# Reading a minibinder's interface with a NifB/NifX family protein

The target is a NifB/NifX family molybdenum-iron cluster-binding protein from an unclassified Butyrivibrio, or possibly one domain of it. Its site spans helices, strands and loops, mixing greasy side chains with arginine and lysine. The binder is a helical protein of 89 residues.

Target: MENTLVAVGYDNDPNTKVSFREIKNAAIYELSDDNIQQIDNRTLPDVAAYPVPDGGGCAGRNDEYVNAIADVLHDCEYLLLKEVGAYPSRVLLRRGIQTLEQEGDIESLLIKIQQYLKARR

Starting binder: MSLIKILIAIIKFLKNAIIESDEDDEELVKELNKKIFEIFILILNNINKKDDKEEKKLVKKYIKKVEKILQKHNPKYAKEFRKLVAKLL

Predicted structure:
């Protein structure tokens, strides 16, 4: 597949982005020059499976969780979120996944990304 | 080089700066992510336009703002950014 994949991070409503710490699912959209289509929906790792020790920094546990998210989204170039911290955004970017905190409806944002990709080629 | 291609090159530079930044540079990462998105929107607003004088002024204004952020946090990145911009313009 030579098209670009965009993930939308959500909890229970695929039309409502949530913050990185709240994601449970990702709707996967395939973008081509002429089309935008949802092609998949992926269940994301449960943050509860990556507990943070009391009072401790989350670097080790957050790193494992963030990389687990990146493993599920390995083929996506973008991840749309309501909000994301600097640490997870950096880890994801090193994995080739750019996080976007754009306000607005999902369809409009996907169209903007599609137009950007056309301009980039 | 078209203004669009210049802006895309700047986004690439800023992404690399984020990737290479120290974990203590949370403010830098936040500011650069915000600028990347702002430049992304700027590209979209100009995708179907010919380069004109007003758009050149706006692009130069953004270049100056980016340089200021980089200089504040890491003068080495500001120096490398100035070299990039000189090559593009």
């Amino acid at each position: 597949m030579e098209n670009t994949l965009v993930a939308v991070g959500y909890d229970n409503d695929p039309n409502t982005k949530v913050s990185f710490r709240e994601i449970k699912n990702a709707a996967i959209y395939e973008l081509s020059d002429d089309n935008i289509q949802q092609i998949d929906n992926r269940t994301l790792p449960d943050v509860a499976a990556y507990p943070v020790p009391d009072g401790g920094g989350c670097a080790g546990r957050n790193d494992e969780y963030v990389n687990a998210i990146a493993d599920v989204l390995h083929d996506c170039e973008y991840l749309l979120l309501k909000e994301v911290g600097a640490y997870p955004s950096r880890v994801l970017l090193r994995r080739g996944i750019q996080t976007l905190e754009q306000e607005g409806d999902i369809e409009s944002l996907l169209i903007k990304i599609q137009q950007y990709l056309k301009a980039r080629r | 080089m078209s203004l669009i291609k210049i802006l895309i090159a700047i986004i690439k530079f800023l992404k690399n700066a984020i990737i290479e930044s120290d974990e203590d540079d949370e403010e830098l990462v936040k500011e650069l992510n915000k600028k990347i998105f702002e430049i992304f929107i700027l590209i979209l607003n100009n995708i179907n336009k010919k380069d004109d004088k007003e758009e050149k002024k706006l692009v130069k204004k953004y270049i100056k703002k980016v340089e200021k952020i980089l200089q504040k946090h890491n003068p080495k990145y500001a120096k490398e950014f100035r070299k990039l911009v000189a090559k593009l313009l």

All structures and binding effects here are computed rather than measured, and could be mistaken. Each mutant is compared with the working design, the best so far. Edits always refer to the binder.

## 1. K15N, S21R, F40L and I47M

Q: Would this mutant bind less well than the working design?

A: Yes, it is predicted to bind far less well. Originally, Lys15 hydrogen-bonds to target Gln98, Ser21 to target Arg90, and Phe40 and Ile47 lean on the target's last helix. The mutant cannot be placed reliably, so no single edit can be blamed.

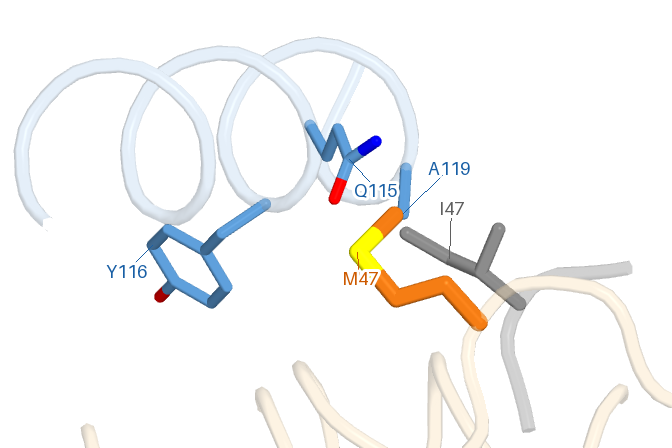
I47M beside target Gln115, Tyr116 and Ala119, with the old side chain gray, the new one orange and target residues blue. Dashes in these pictures mark polar contacts in a single prediction; the discussion ignores those that don't recur across predictions.

## 2. F40S

Q: Is this mutant likely to gain or lose affinity?

A: It is predicted to lose a great deal. Phe40, in the binder's second helix, rests against target Ile113 and Tyr116. With serine, no dependable binding arrangement emerges. A small polar group probably leaves this greasy patch uncovered.

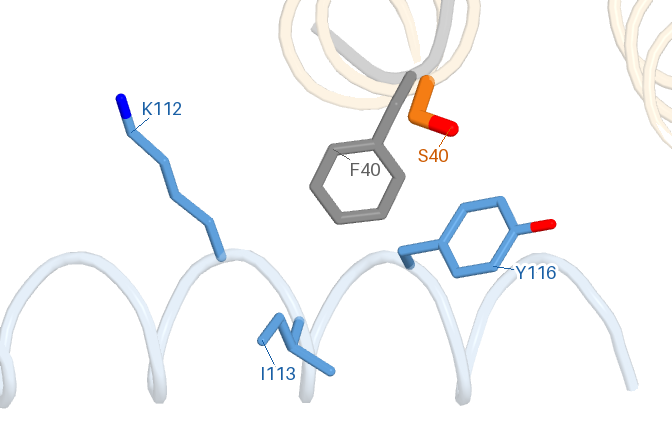
F40S with target Lys112, Ile113 and Tyr116.

## 3. D22E

Q: This mutant and the working design bind about equally: true or false?

A: True, as modelled. This loop residue hydrogen-bonds to target Arg90 through its backbone, which glutamate does just as aspartate did.

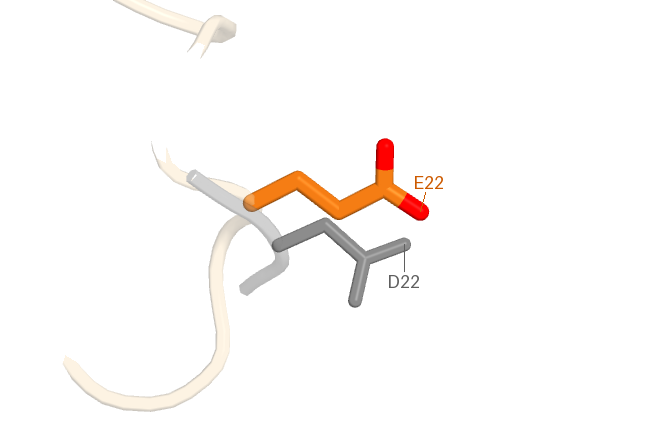
D22E, with no target residue near enough to draw.

## 4. K15F, F40Y, I41Y and L44K

Q: Would this mutant bind less well?

A: Yes, far less well in the prediction, and its position on the target is uncertain. Phenylalanine cannot reproduce Lys15's hydrogen bond to target Gln98, and lysine puts positive charge where Leu44 touched target Lys112. Either could hurt, as could the new tyrosines.

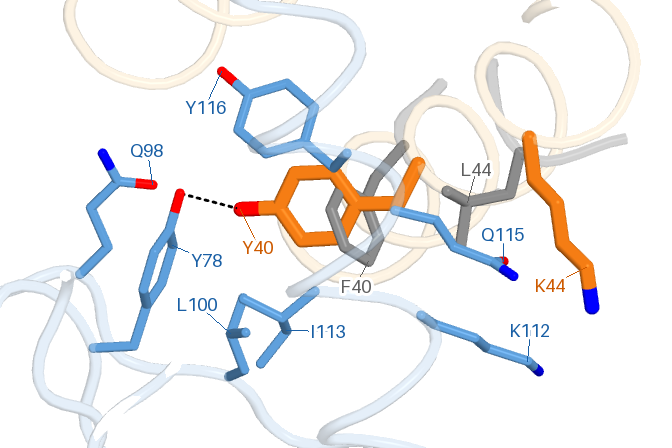
F40Y and L44K among target residues including Tyr78, Lys112, Ile113 and Tyr116.

## 5. F40M

Q: Should we expect affinity to rise or fall?

A: A large rise is predicted. Met40 keeps the contact with target Tyr116 but gives up Ile113. Binder Ile11 now reaches Tyr116 too, while binder Ile47 leaves target Gln115. Methionine is greasy yet flexible, so it may let the helices settle better than a rigid ring does. F40M joins the working design.

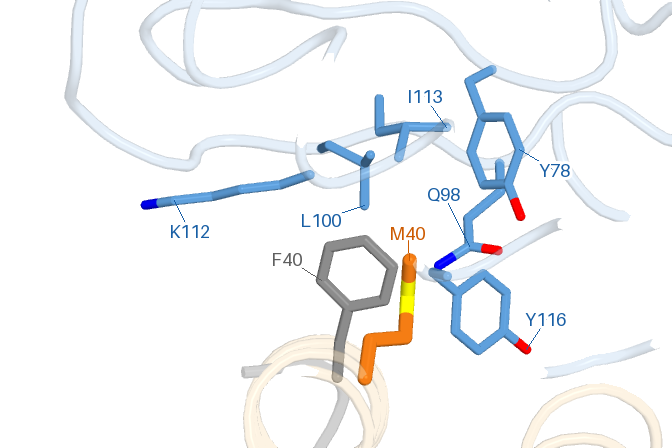
F40M among target residues including Tyr78, Ile113 and Tyr116.

## 6. I41V

Q: True or false: binding stays about the same?

A: True, according to the prediction. Ile41 only grazes target Lys112, and the shorter valine has no lasting contact, so there seems little to lose.

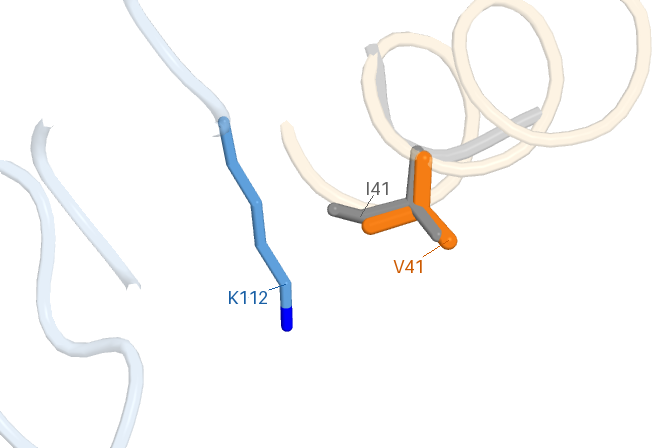
I41V near target Lys112.

## 7. I19V, S21T, I41A and L44F

Q: Would this mutant be a weaker binder?

A: Yes, much weaker, as computed. Val19 retains its contacts with target Leu93 and Arg94, Thr21 bonds to target Arg90 through its backbone, and Ala41 brushes target Gln102. Phe44 trades target Gln115 for Gln102 and Ile113. These contacts do not explain the drop or single out an edit.

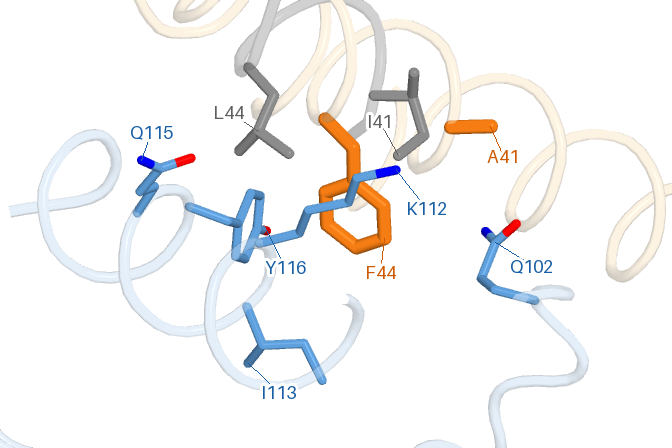
L44F and I41A with target Gln102, Lys112, Ile113, Gln115 and Tyr116.

## 8. D22L

Q: Is affinity likely to be gained or lost?

A: Neither; predicted affinity holds. The backbone bond to target Arg90 survives, suggesting that aspartate's negative charge is dispensable.

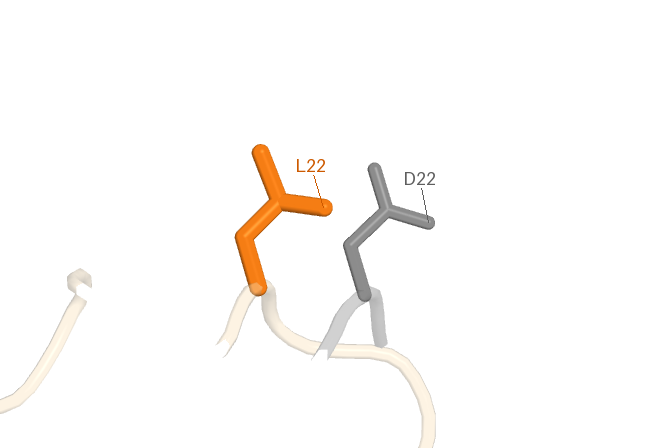
D22L, with no target residue within drawing range.

## 9. E23W

Q: The two designs bind about equally: true or false?

A: True, in the model. Loop residue Glu23 has a backbone bond to target Arg90, whereas Trp23 lies against target Tyr87. Binder Lys30 also gains a salt bridge to target Glu83. Gains and losses may cancel.

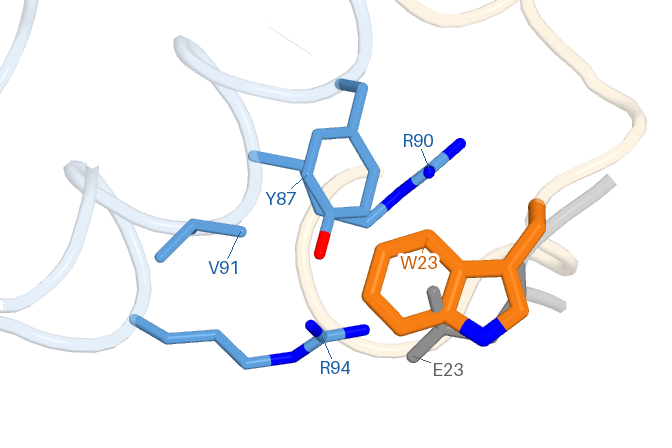
E23W with target Tyr87, Arg90, Val91 and Arg94.

## 10. I18L

Q: Would this mutant bind less well?

A: Yes, predicted binding is far weaker. Ile18, in the binder's first helix, nestles against target Arg90 and Leu93. Leucine keeps only Leu93, and a new backbone bond from binder Ser21 to Arg90 does not compensate. The two side chains are equal in size, so isoleucine's branching near the backbone probably matters.

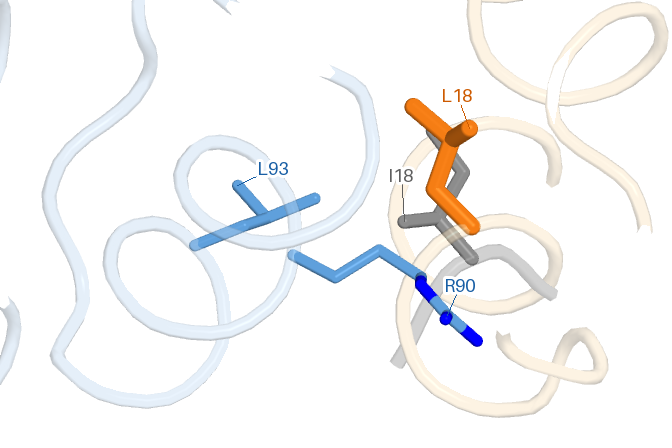
I18L against target Arg90 and Leu93.

## 11. E26K

Q: Should this mutant gain or lose affinity?

A: Neither; affinity is expected to hold. Reversing the charge in the second helix removes a salt bridge to target Arg61 but preserves contact with target Ala86. The bridge apparently adds little, as is common for exposed ion pairs.

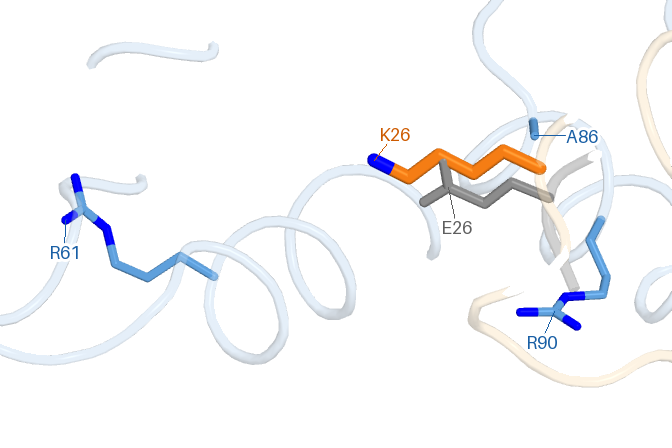
E26K with target Arg61, Ala86 and Arg90.

## 12. D22P

Q: True or false: this mutant binds about as well as the working design?

A: True, by prediction. Proline keeps the backbone bond to target Arg90. It has no backbone NH, so the carbonyl oxygen is presumably the partner.

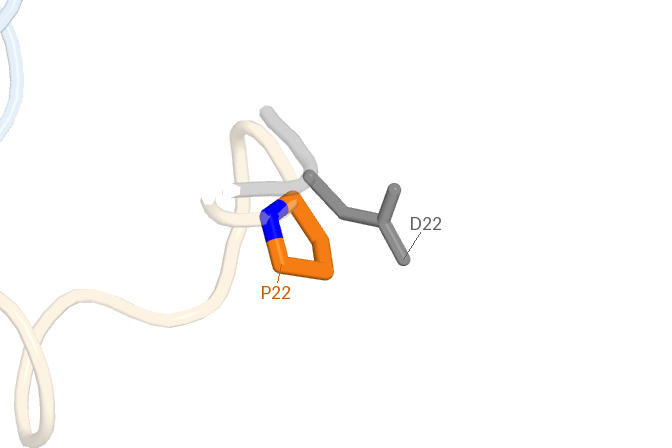
D22P, with no target residue close enough to show.

## 13. I8V

Q: Would this mutant bind less well?

A: No, it is predicted to bind better. Val8, in the first helix, touches target Arg120 as isoleucine did. Meanwhile, binder Ile18 gains a backbone bond to target Arg90, and binder Lys15 no longer sits near the like-charged Arg120. The smaller side chain may let the helix seat more comfortably. I8V is carried forward.

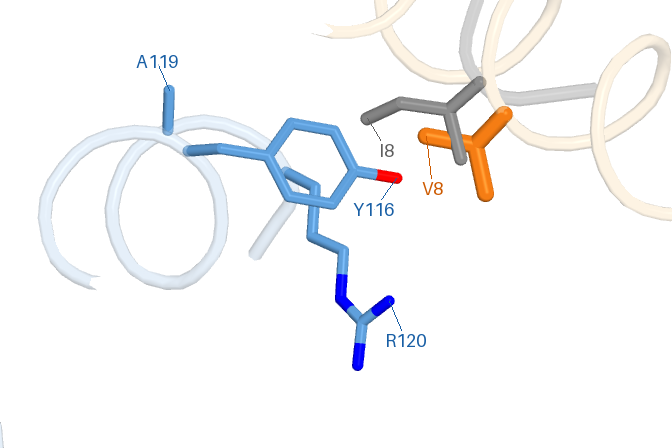
I8V with target Tyr116, Ala119 and Arg120.

## 14. L44I

Q: Is a gain or a loss of affinity more likely?

A: Neither is predicted. Leu44 currently touches target Lys112 and Gln115. Isoleucine adds Tyr116, and binder Ile41 settles against Lys112, but extra contacts need not mean a better fit. Leucine stays.

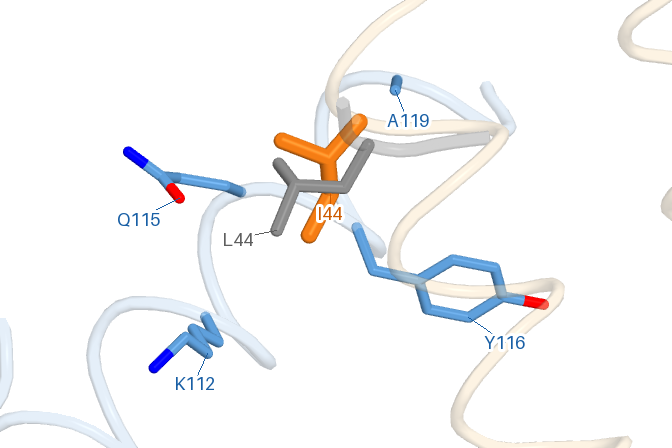
L44I with target Lys112, Gln115, Tyr116 and Ala119.

## 15. I19V, F37W, L44I and E55S

Q: This mutant and the working design bind about equally: true or false?

A: False; the mutant is predicted to bind better. Trp37, in the second helix, keeps phenylalanine's contacts with target Leu100 and Gln102 and extends to Leu109 and Lys112. Val19 adds a backbone bond to target Arg94, Ile44 again reaches target Tyr116, and position 55 stays clear of the target.

Tryptophan's broader ring is a plausible contributor, and L44I alone was neutral, but the credit cannot be assigned. All four edits enter the working design.

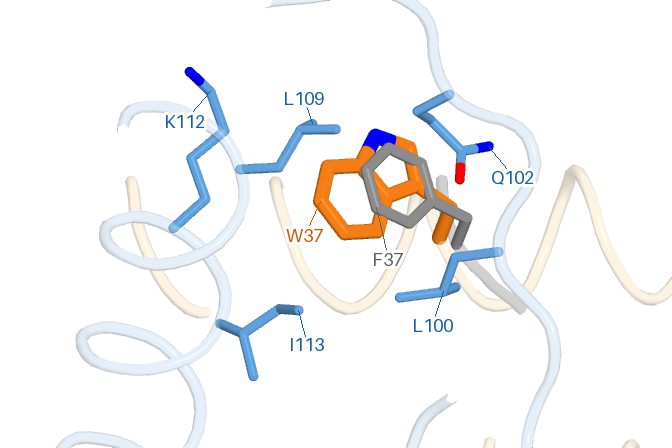
F37W with target Leu100, Gln102, Leu109, Lys112 and Ile113.

## 16. K60L

Q: Would this mutant bind less well?

A: No, about as well, as modelled. Neither lysine nor leucine at this third-helix position makes steady contact with the target.

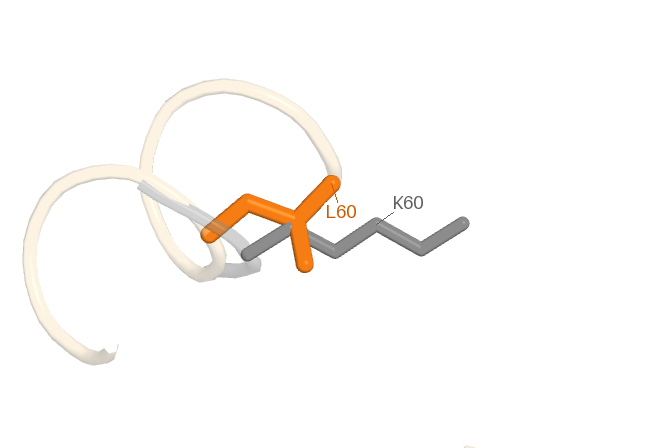
K60L, with no target residue nearby to draw.

## What this target wants

The best design is mutant 15, carrying I8V, I19V, F37W, F40M, L44I and E55S. It is predicted to bind far better than the starting binder, with a confidently modelled interface.

Final binder: MSLIKILVAIIKFLKNAIVESDEDDEELVKELNKKIWEIMILIINNINKKDDKESKKLVKKYIKKVEKILQKHNPKYAKEFRKLVAKLL

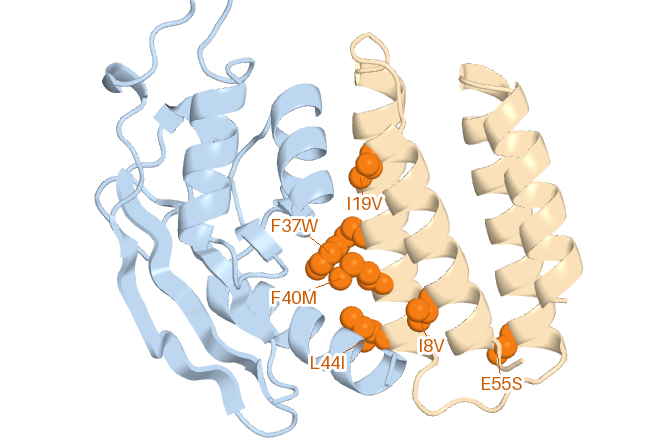
The final complex, with the target pale blue, the binder pale orange and side chains that differ from the start as orange spheres.

The predictions favor greasy side chains of particular shapes. Around target Tyr116, they favor flexible methionine at binder position 40, supported by Ile11, Ile43 and leucine or isoleucine at 44. They prefer valine at 8 against target Arg120, and isoleucine at 18 against target Arg90 and Leu93. Trp37 over target Leu100 and Leu109, and Val19 by target Leu93 and Arg94, are supported only in combination.

Binder Lys15, Ser21 and Asn33 supply hydrogen bonds to target Gln98, Arg90 and Ser89 respectively, though none was tested alone. Binder positions 22, 23, 26, 41 and 60 tolerate the single edits tried.

The clearest things to avoid are serine at 40 and leucine at 18. Lysine or phenylalanine at 44 and replacements at 15 or 21 also deserve caution, though they appear only in combined mutants predicted to bind poorly.